# Mutating a minibinder against a THAP4-like heme-binding beta-barrel domain-containing protein

Target sequence: MNPICGDWRLQMKTPIGTIEADYHFEEHDGVVTGTANGAGEAVALTDLVTGDTPDGQHAAWRQQITRPLRLNLEYDVSITGDTLTGESRAGRLPRTRVTGRRITA

Starting binder: DDDDEDERIERAYNAAIALYHRLKTRIERRARREGSEESERRAKELLNRIAYDLYSAVASAFEN

The predicted pose of the binder on its target:
Amino acid sequence: MNPICGDWRLQMKTPIGTIEADYHFEEHDGVVTGTANGAGEAVALTDLVTGDTPDGQHAAWRQQITRPLRLNLEYDVSITGDTLTGESRAGRLPRTRVTGRRITA
Amino acid sequence: DDDDEDERIERAYNAAIALYHRLKTRIERRARREGSEESERRAKELLNRIAYDLYSAVASAFEN
């Protein structure tokens, strides 16, 4: 099972504020897919790629949100155990730091 | 031209940052005045939603 699979709570640390969203990843037939759930909208992730790293895994994906307007987001993250770190980019704004923790139930 | 658009993006981003922090100050003060863990939790949830909408609105206004 790909280490990214499961549920995660991500925080984007922007100067406008910290933005939280929940992510779910699954693997079926060797293919990882994901969804993002935040601000009352659930969206499928696109262009999701993963790769092994010495101490965990790297992942990158895109997503399009539609509220308040259509916007493309890009994510590039590293996963080690139950911790996720990386960056996100929204349009032409500066990249923002992303941190995340696995949600255990 | 390109320089003017970059300046417009920067001004919009900075204005959004300022607005968010003015709202944050007022919302947090109100939550503390009510003095319950519930009011503080609701204030955090509200600020998260505001940050999401404001950040995404600014980003989308200059995309495409």

All structures and binding effects described here were computed, not measured.

## Isoleucine 17 to leucine, tyrosine 20 to leucine, aspartate 53 to glutamate, tyrosine 55 to glutamate

Predictions placed this mutant far below the starting binder, which remained the reference. It could not be positioned reliably on the target. Originally, binder Ile17 and Tyr20 had lain against target Ile16, while binder Tyr55 covered target Thr14, Ile16, Ile19, Ala90, Leu93 and Thr96. Putting a charge on that largely nonpolar patch was the likeliest cause, though it was not tested alone.

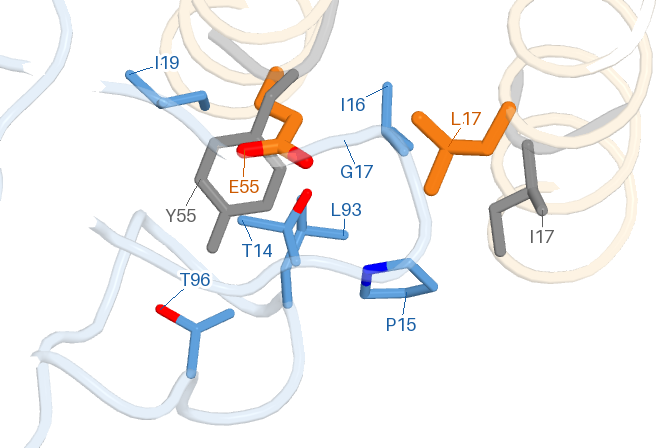
Tyrosine 55 to glutamate and isoleucine 17 to leucine, overlaid on the earlier pose near target Pro15, Ile16 and Leu93, with old side chains gray, new ones orange and target residues blue. The close-ups each come from a single predicted structure, whose polar contacts are dashed; the discussion ignores those that don't recur across predictions.

## Alanine 51 to valine, tyrosine 52 to alanine, valine 58 to lysine

These mutations weakened predicted binding and were dropped. In the binder's second helix, Val51 reached beyond target Gly17 to Ile16 and Ile19, but Ala52 lost target Ala39, and Lys58 brought a charged side chain against target Leu93. The first helix also lost its contacts with target Arg92.

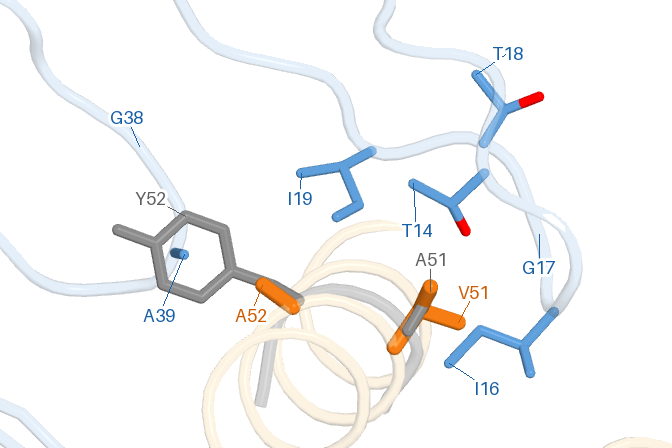
Alanine 51 to valine and tyrosine 52 to alanine, near target Gly17, Ile19 and Ala39.

## Alanine 16 to serine, tyrosine 52 to phenylalanine, serine 60 to threonine, glutamate 63 to alanine

This mutant brought no predicted gain or loss, so the reference stood. Binder Ser16 and Thr60 kept their predecessors' partners, and Phe52 added target Ile65 and Pro68. Hydrogen bonds from binder Glu63 to target Asn72 and from binder His21 to the target's Pro15 backbone disappeared, perhaps offsetting the extra packing.

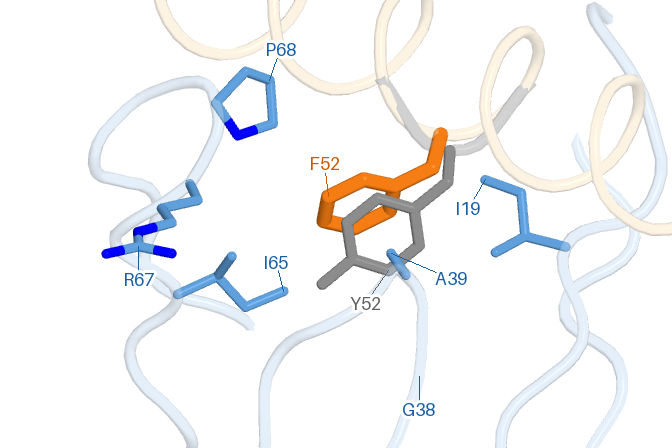
Tyrosine 52 to phenylalanine, near target Ile19, Ile65 and Pro68.

## Aspartate 1 to serine, lysine 44 to arginine, tyrosine 52 to leucine

These mutations made for a better predicted binder, which became the reference. Binder positions 1 and 44 had no lasting target contact. Leu52 kept target Ile19 and traded Ala39 for Pro68, which binder Asp53 now met too. A compact hydrophobic side chain plausibly suited the space between those nonpolar residues.

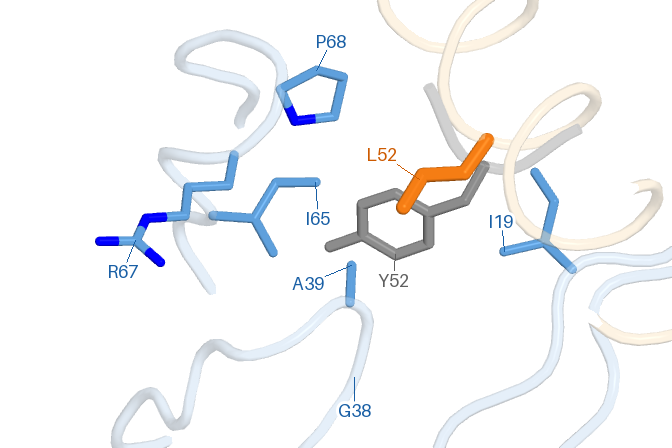
Tyrosine 52 to leucine, near target Ile19, Ala39 and Pro68.

## Glutamate 5 to glutamine, isoleucine 17 to methionine

In a word, the prediction was neutral, and neither mutation was kept. Binder Met17 covered target Pro15 and Ile16 as isoleucine had, suggesting that either hydrophobic shape served. Uncharged Gln5 only grazed target Arg92, where glutamate had rested.

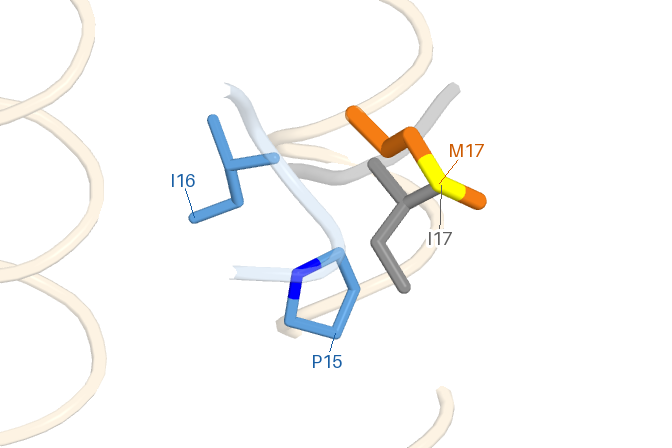
Isoleucine 17 to methionine, beside target Pro15 and Ile16.

## Tyrosine 13 to methionine, glutamate 45 to arginine

Modelling put this mutant above the reference, which it replaced. Binder Met13 retained target Pro15, Ile16 and Leu93 but gave up Pro94, and position 45 stayed off the interface. With binder His21 and Ala59 also losing contacts, the interface did not explain the gain.

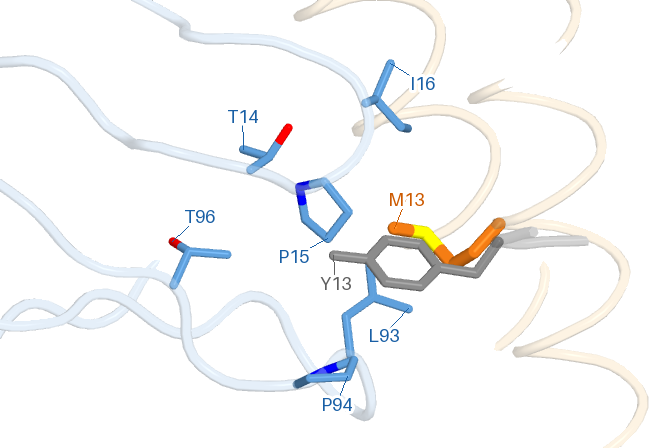
Tyrosine 13 to methionine, near target Pro15, Ile16, Leu93 and Pro94.

## Isoleucine 9 to threonine, tyrosine 20 to arginine, arginine 49 to glutamate, alanine 59 to proline

Together these greatly weakened predicted binding and were discarded. Binder Arg20 kept target Ile16 and Gly17 and added a hydrogen bond to the Ile16 backbone. However, Thr9 left target Arg92, and Glu49 lost a faint contact with target Ala39. Pro59 still met target Leu93, but proline lacks the amide hydrogen a helix needs and may have strained the second helix.

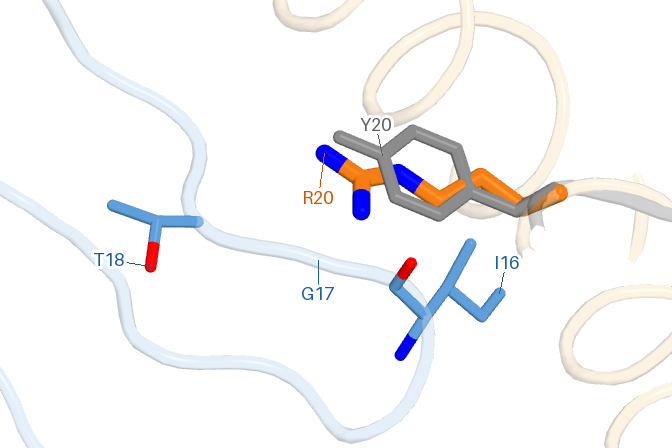
Tyrosine 20 to arginine, beside target Ile16 and Gly17.

## Asparagine 48 to serine, aspartate 53 to isoleucine

This mutant was a keeper, predicted to bind better, and became the reference. Binder Ser48 preserved the hydrogen bond to the target's Glu20 backbone with a smaller side chain. Ile53 replaced a charge beside target Pro68, probably a better match for that nonpolar ring. Binder Tyr55 also gained target Leu71, and Ser56 gained target Leu69.

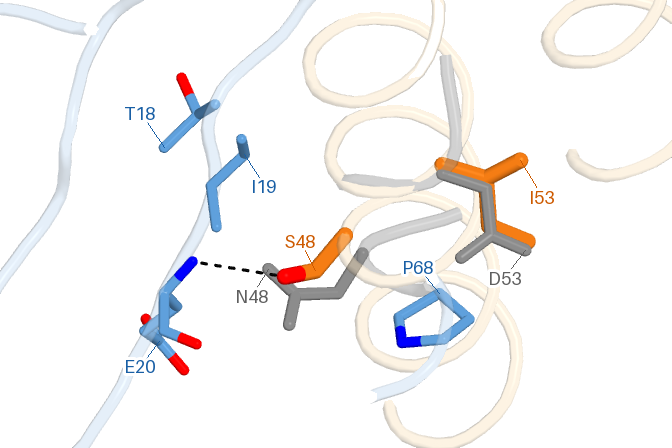
Asparagine 48 to serine and aspartate 53 to isoleucine, near target Glu20 and Pro68.

## Serine 60 to glutamate, glutamate 63 to proline

This pair left predicted binding about the same and was not adopted. Binder position 60 skimmed target Arg70 before and after, while position 63 exchanged a glancing contact with target Asn72 for one with Gly91. Such marginal contacts presumably contributed little.

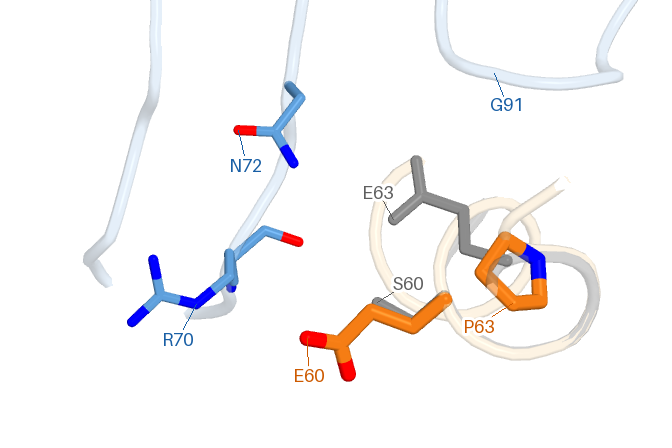
Serine 60 to glutamate and glutamate 63 to proline, near target Arg70, Asn72 and Gly91.

## Serine 56 to valine, glutamate 63 to aspartate

The predicted verdict was worse, so the reference stayed. Binder Val56 added target Ile65, Pro68 and Leu71 to serine's Leu69 contact, while Asp63 had no stable partner. Meanwhile binder Leu52 lost target Pro68 and Tyr55 lost target Leu71, suggesting that the branched valine displaced its neighbors.

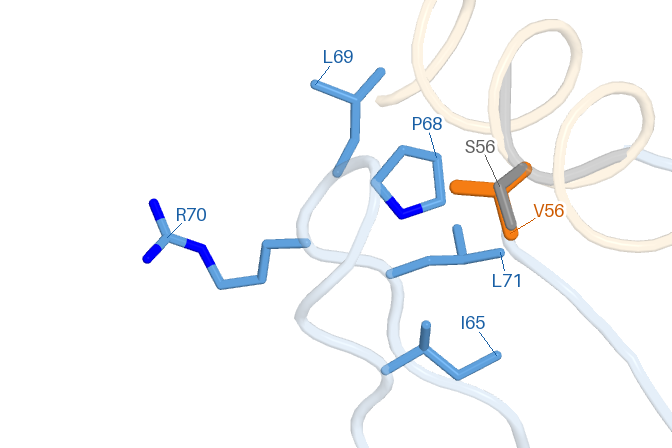
Serine 56 to valine, near target Ile65, Pro68, Leu69 and Leu71.

## Methionine 13 to tyrosine, glutamate 40 to arginine, glutamate 63 to proline, asparagine 64 to aspartate

Computation ranked this mutant above the reference, and it took over. Restored binder Tyr13 met target Pro15 and Ile16 as methionine had, and position 40 stayed clear of the target. The tail changed more: Pro63 brushed target Gly91 and Arg92, and Asp64 settled against Gly91 despite the like charge of target Glu74 nearby.

Binder Phe62 gained a backbone-to-backbone hydrogen bond with target Arg92 and contact with Leu93, while binder Ile9 moved from Arg92 to Leu93. Proline may have stiffened the tail, but its earlier neutral showing suggested that it needed the right company.

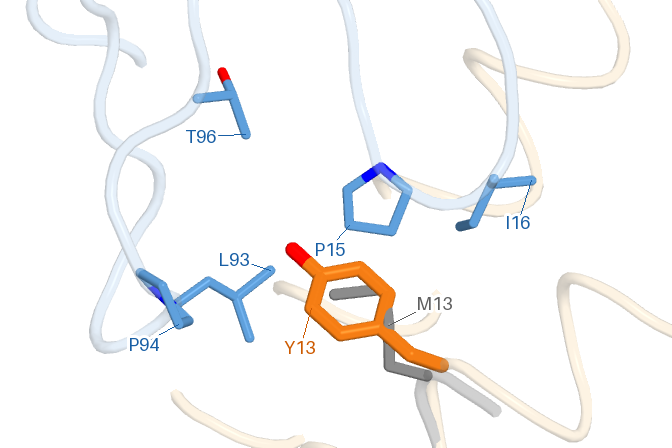
Methionine 13 to tyrosine, near target Pro15 and Ile16.

## Serine 48 to asparagine, proline 63 to glutamine

Predicted binding fell sharply, and both mutations were rejected. Binder Asn48 lost serine's hydrogen bond to the target's Glu20 backbone. Gln63 bonded to the backbone of target Arg70 and Asn72, but binder Phe62 lost both target Arg92 and Leu93. The new bonds apparently did not compensate, even with the first helix returning to Arg92.

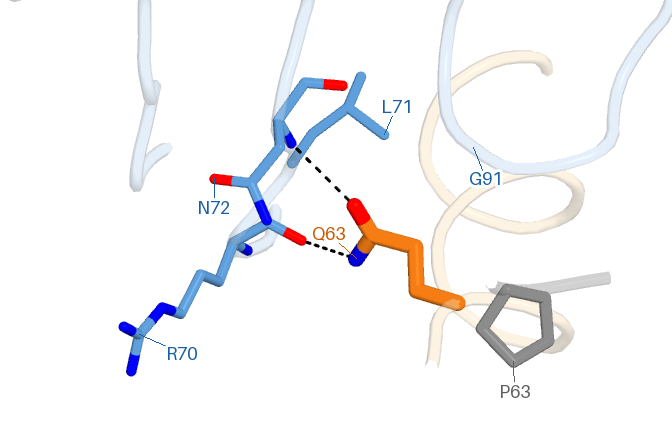
Proline 63 to glutamine, near target Arg70, Leu71 and Asn72.

## Glutamate 5 to arginine, isoleucine 9 to leucine, leucine 52 to glutamate, alanine 59 to leucine

This mutant was dropped, with much worse predicted binding. Binder Arg5 replaced a salt bridge to target Arg92 with like-charge proximity. Glu52 lost target Pro68 and set a carboxylate against target Ile19, a poor chemical match. Leu9 kept target Leu93 and Leu59 added target Leu71 and Ala90, but the Phe62 backbone bond vanished.

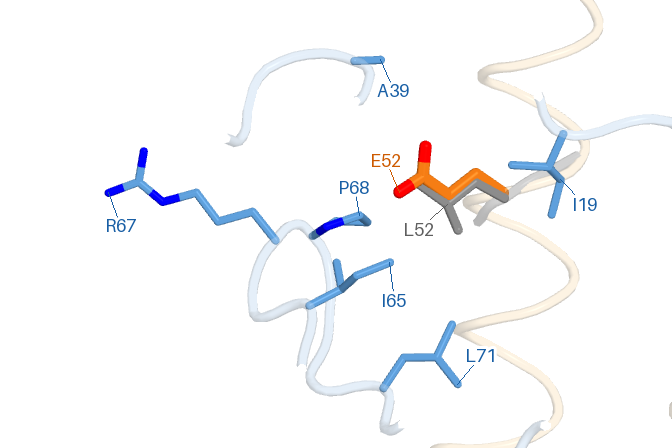
Leucine 52 to glutamate, near target Ile19 and Pro68.

## Alanine 57 to serine, phenylalanine 62 to tyrosine, aspartate 64 to glutamate

These mutations made for a far worse predicted binder and were not kept. Binder Ser57 still skimmed target Leu69, and Glu64 stayed by target Gly91 and Glu74. Tyr62 retained target Leu93 but lost the backbone bond to Arg92. Its added hydroxyl may have shifted the tail, though the contacts changed little for so large a decline.

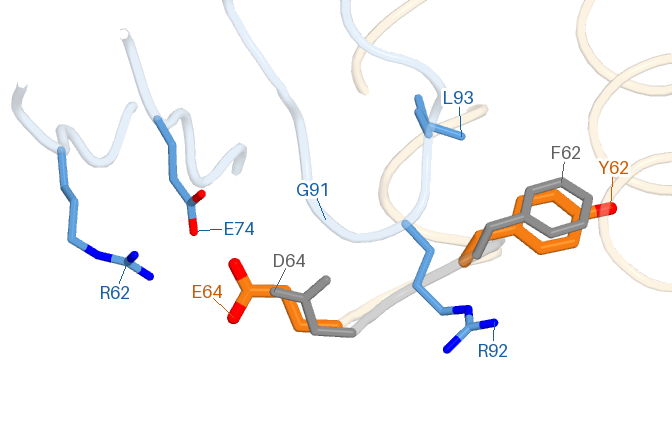
Aspartate 64 to glutamate and phenylalanine 62 to tyrosine, near target Glu74, Gly91, Arg92 and Leu93.

## Leucine 52 to phenylalanine, proline 63 to glycine

In a word, predicted binding was worse, and the reference held. Binder Phe52 added target Ile65 and Leu71, but neighboring Ile53 lost target Pro68, perhaps through crowding. Flexible Gly63 lost proline's light contacts, and the Phe62 backbone bond went again.

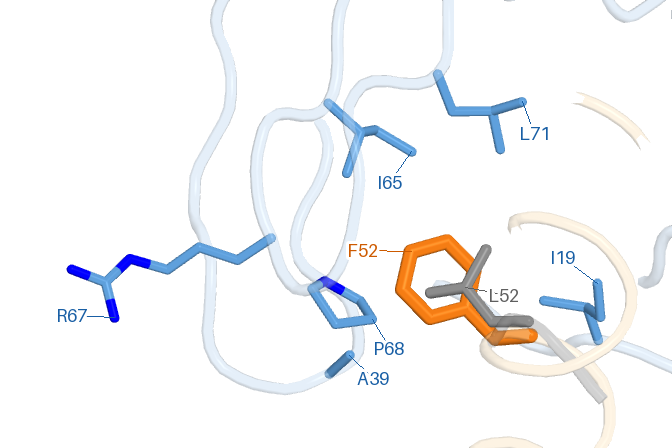
Leucine 52 to phenylalanine, near target Ile19, Ile65, Pro68 and Leu71.

## Alanine 16 to methionine, leucine 52 to alanine

Modelling placed this mutant below the reference, so it was set aside. Binder Ala52 lost target Ile19 and scarcely reached Pro68, probably being too short. Met16 still met target Ile16, but binder Tyr13 lost that contact, and Ser48 lost its bond to target Glu20.

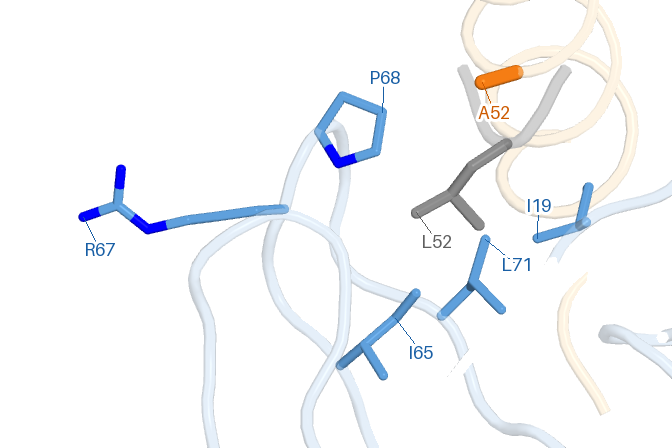
Leucine 52 to alanine, near target Ile19 and Pro68.

## Isoleucine 9 to tyrosine, alanine 51 to asparagine

This pair greatly weakened predicted binding and was discarded. Binder Tyr9 added target Pro94 to Leu93, and Asn51 formed hydrogen bonds with target Thr14 and the Gly17 backbone. Yet binder Tyr20 lost target Gly17, and Tyr55 lost target Leu71 and Thr96. Extra bulk where alanine had fitted closely may have pushed them away.

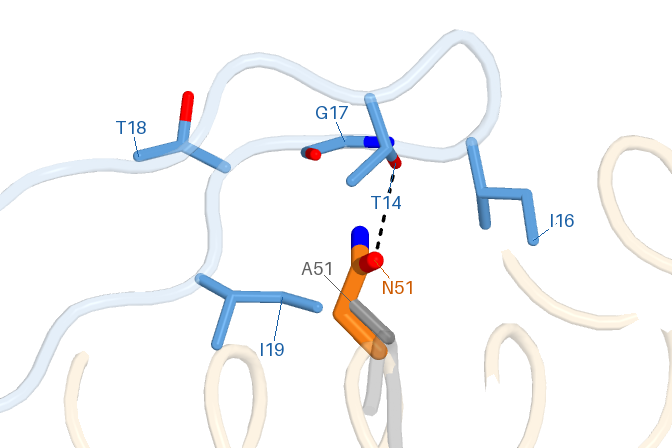
Alanine 51 to asparagine, near target Thr14, Ile16, Gly17 and Ile19.

## What the target wanted from a binder

The best design was the reference that introduced Arg40, Pro63 and Asp64. It also carried Ser1, Arg44, Arg45, Ser48, Leu52 and Ile53, and was predicted to bind far better than the start, with a confidently modelled interface.

Final binder: SDDDEDERIERAYNAAIALYHRLKTRIERRARREGSEESRRRARRLLSRIALILYSAVASAFPD

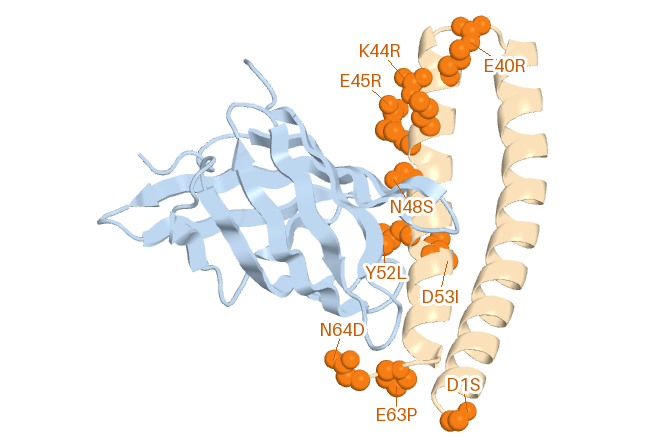
The final complex, with the target pale blue, the binder pale orange and side chains differing from the start as orange spheres.

The predictions favored nonpolar cover for target Pro15, Ile16, Ile19, Pro68 and Leu93. Binder Tyr55 sat at the center, supported by Ile9, Ala16, Tyr20, Leu54, Val58 and Ala59. Positions 13 and 17 accepted methionine as well as tyrosine and isoleucine, respectively. Medium-sized aliphatic residues suited positions 52 and 53, and small ones suited 51 and 56.

At the edges, the models favored binder Ser48 bonding to the target's Glu20 backbone, Glu5 pairing with target Arg92, and a Phe62, Pro63, Asp64 tail that bonded to the Arg92 backbone.

Since mutations always came in groups, each preference remained an inference. The predictions argued against charges at binder positions 52, 55 and 58, a positive charge facing target Arg92, proline within the second helix, and new contacts made at the expense of established ones.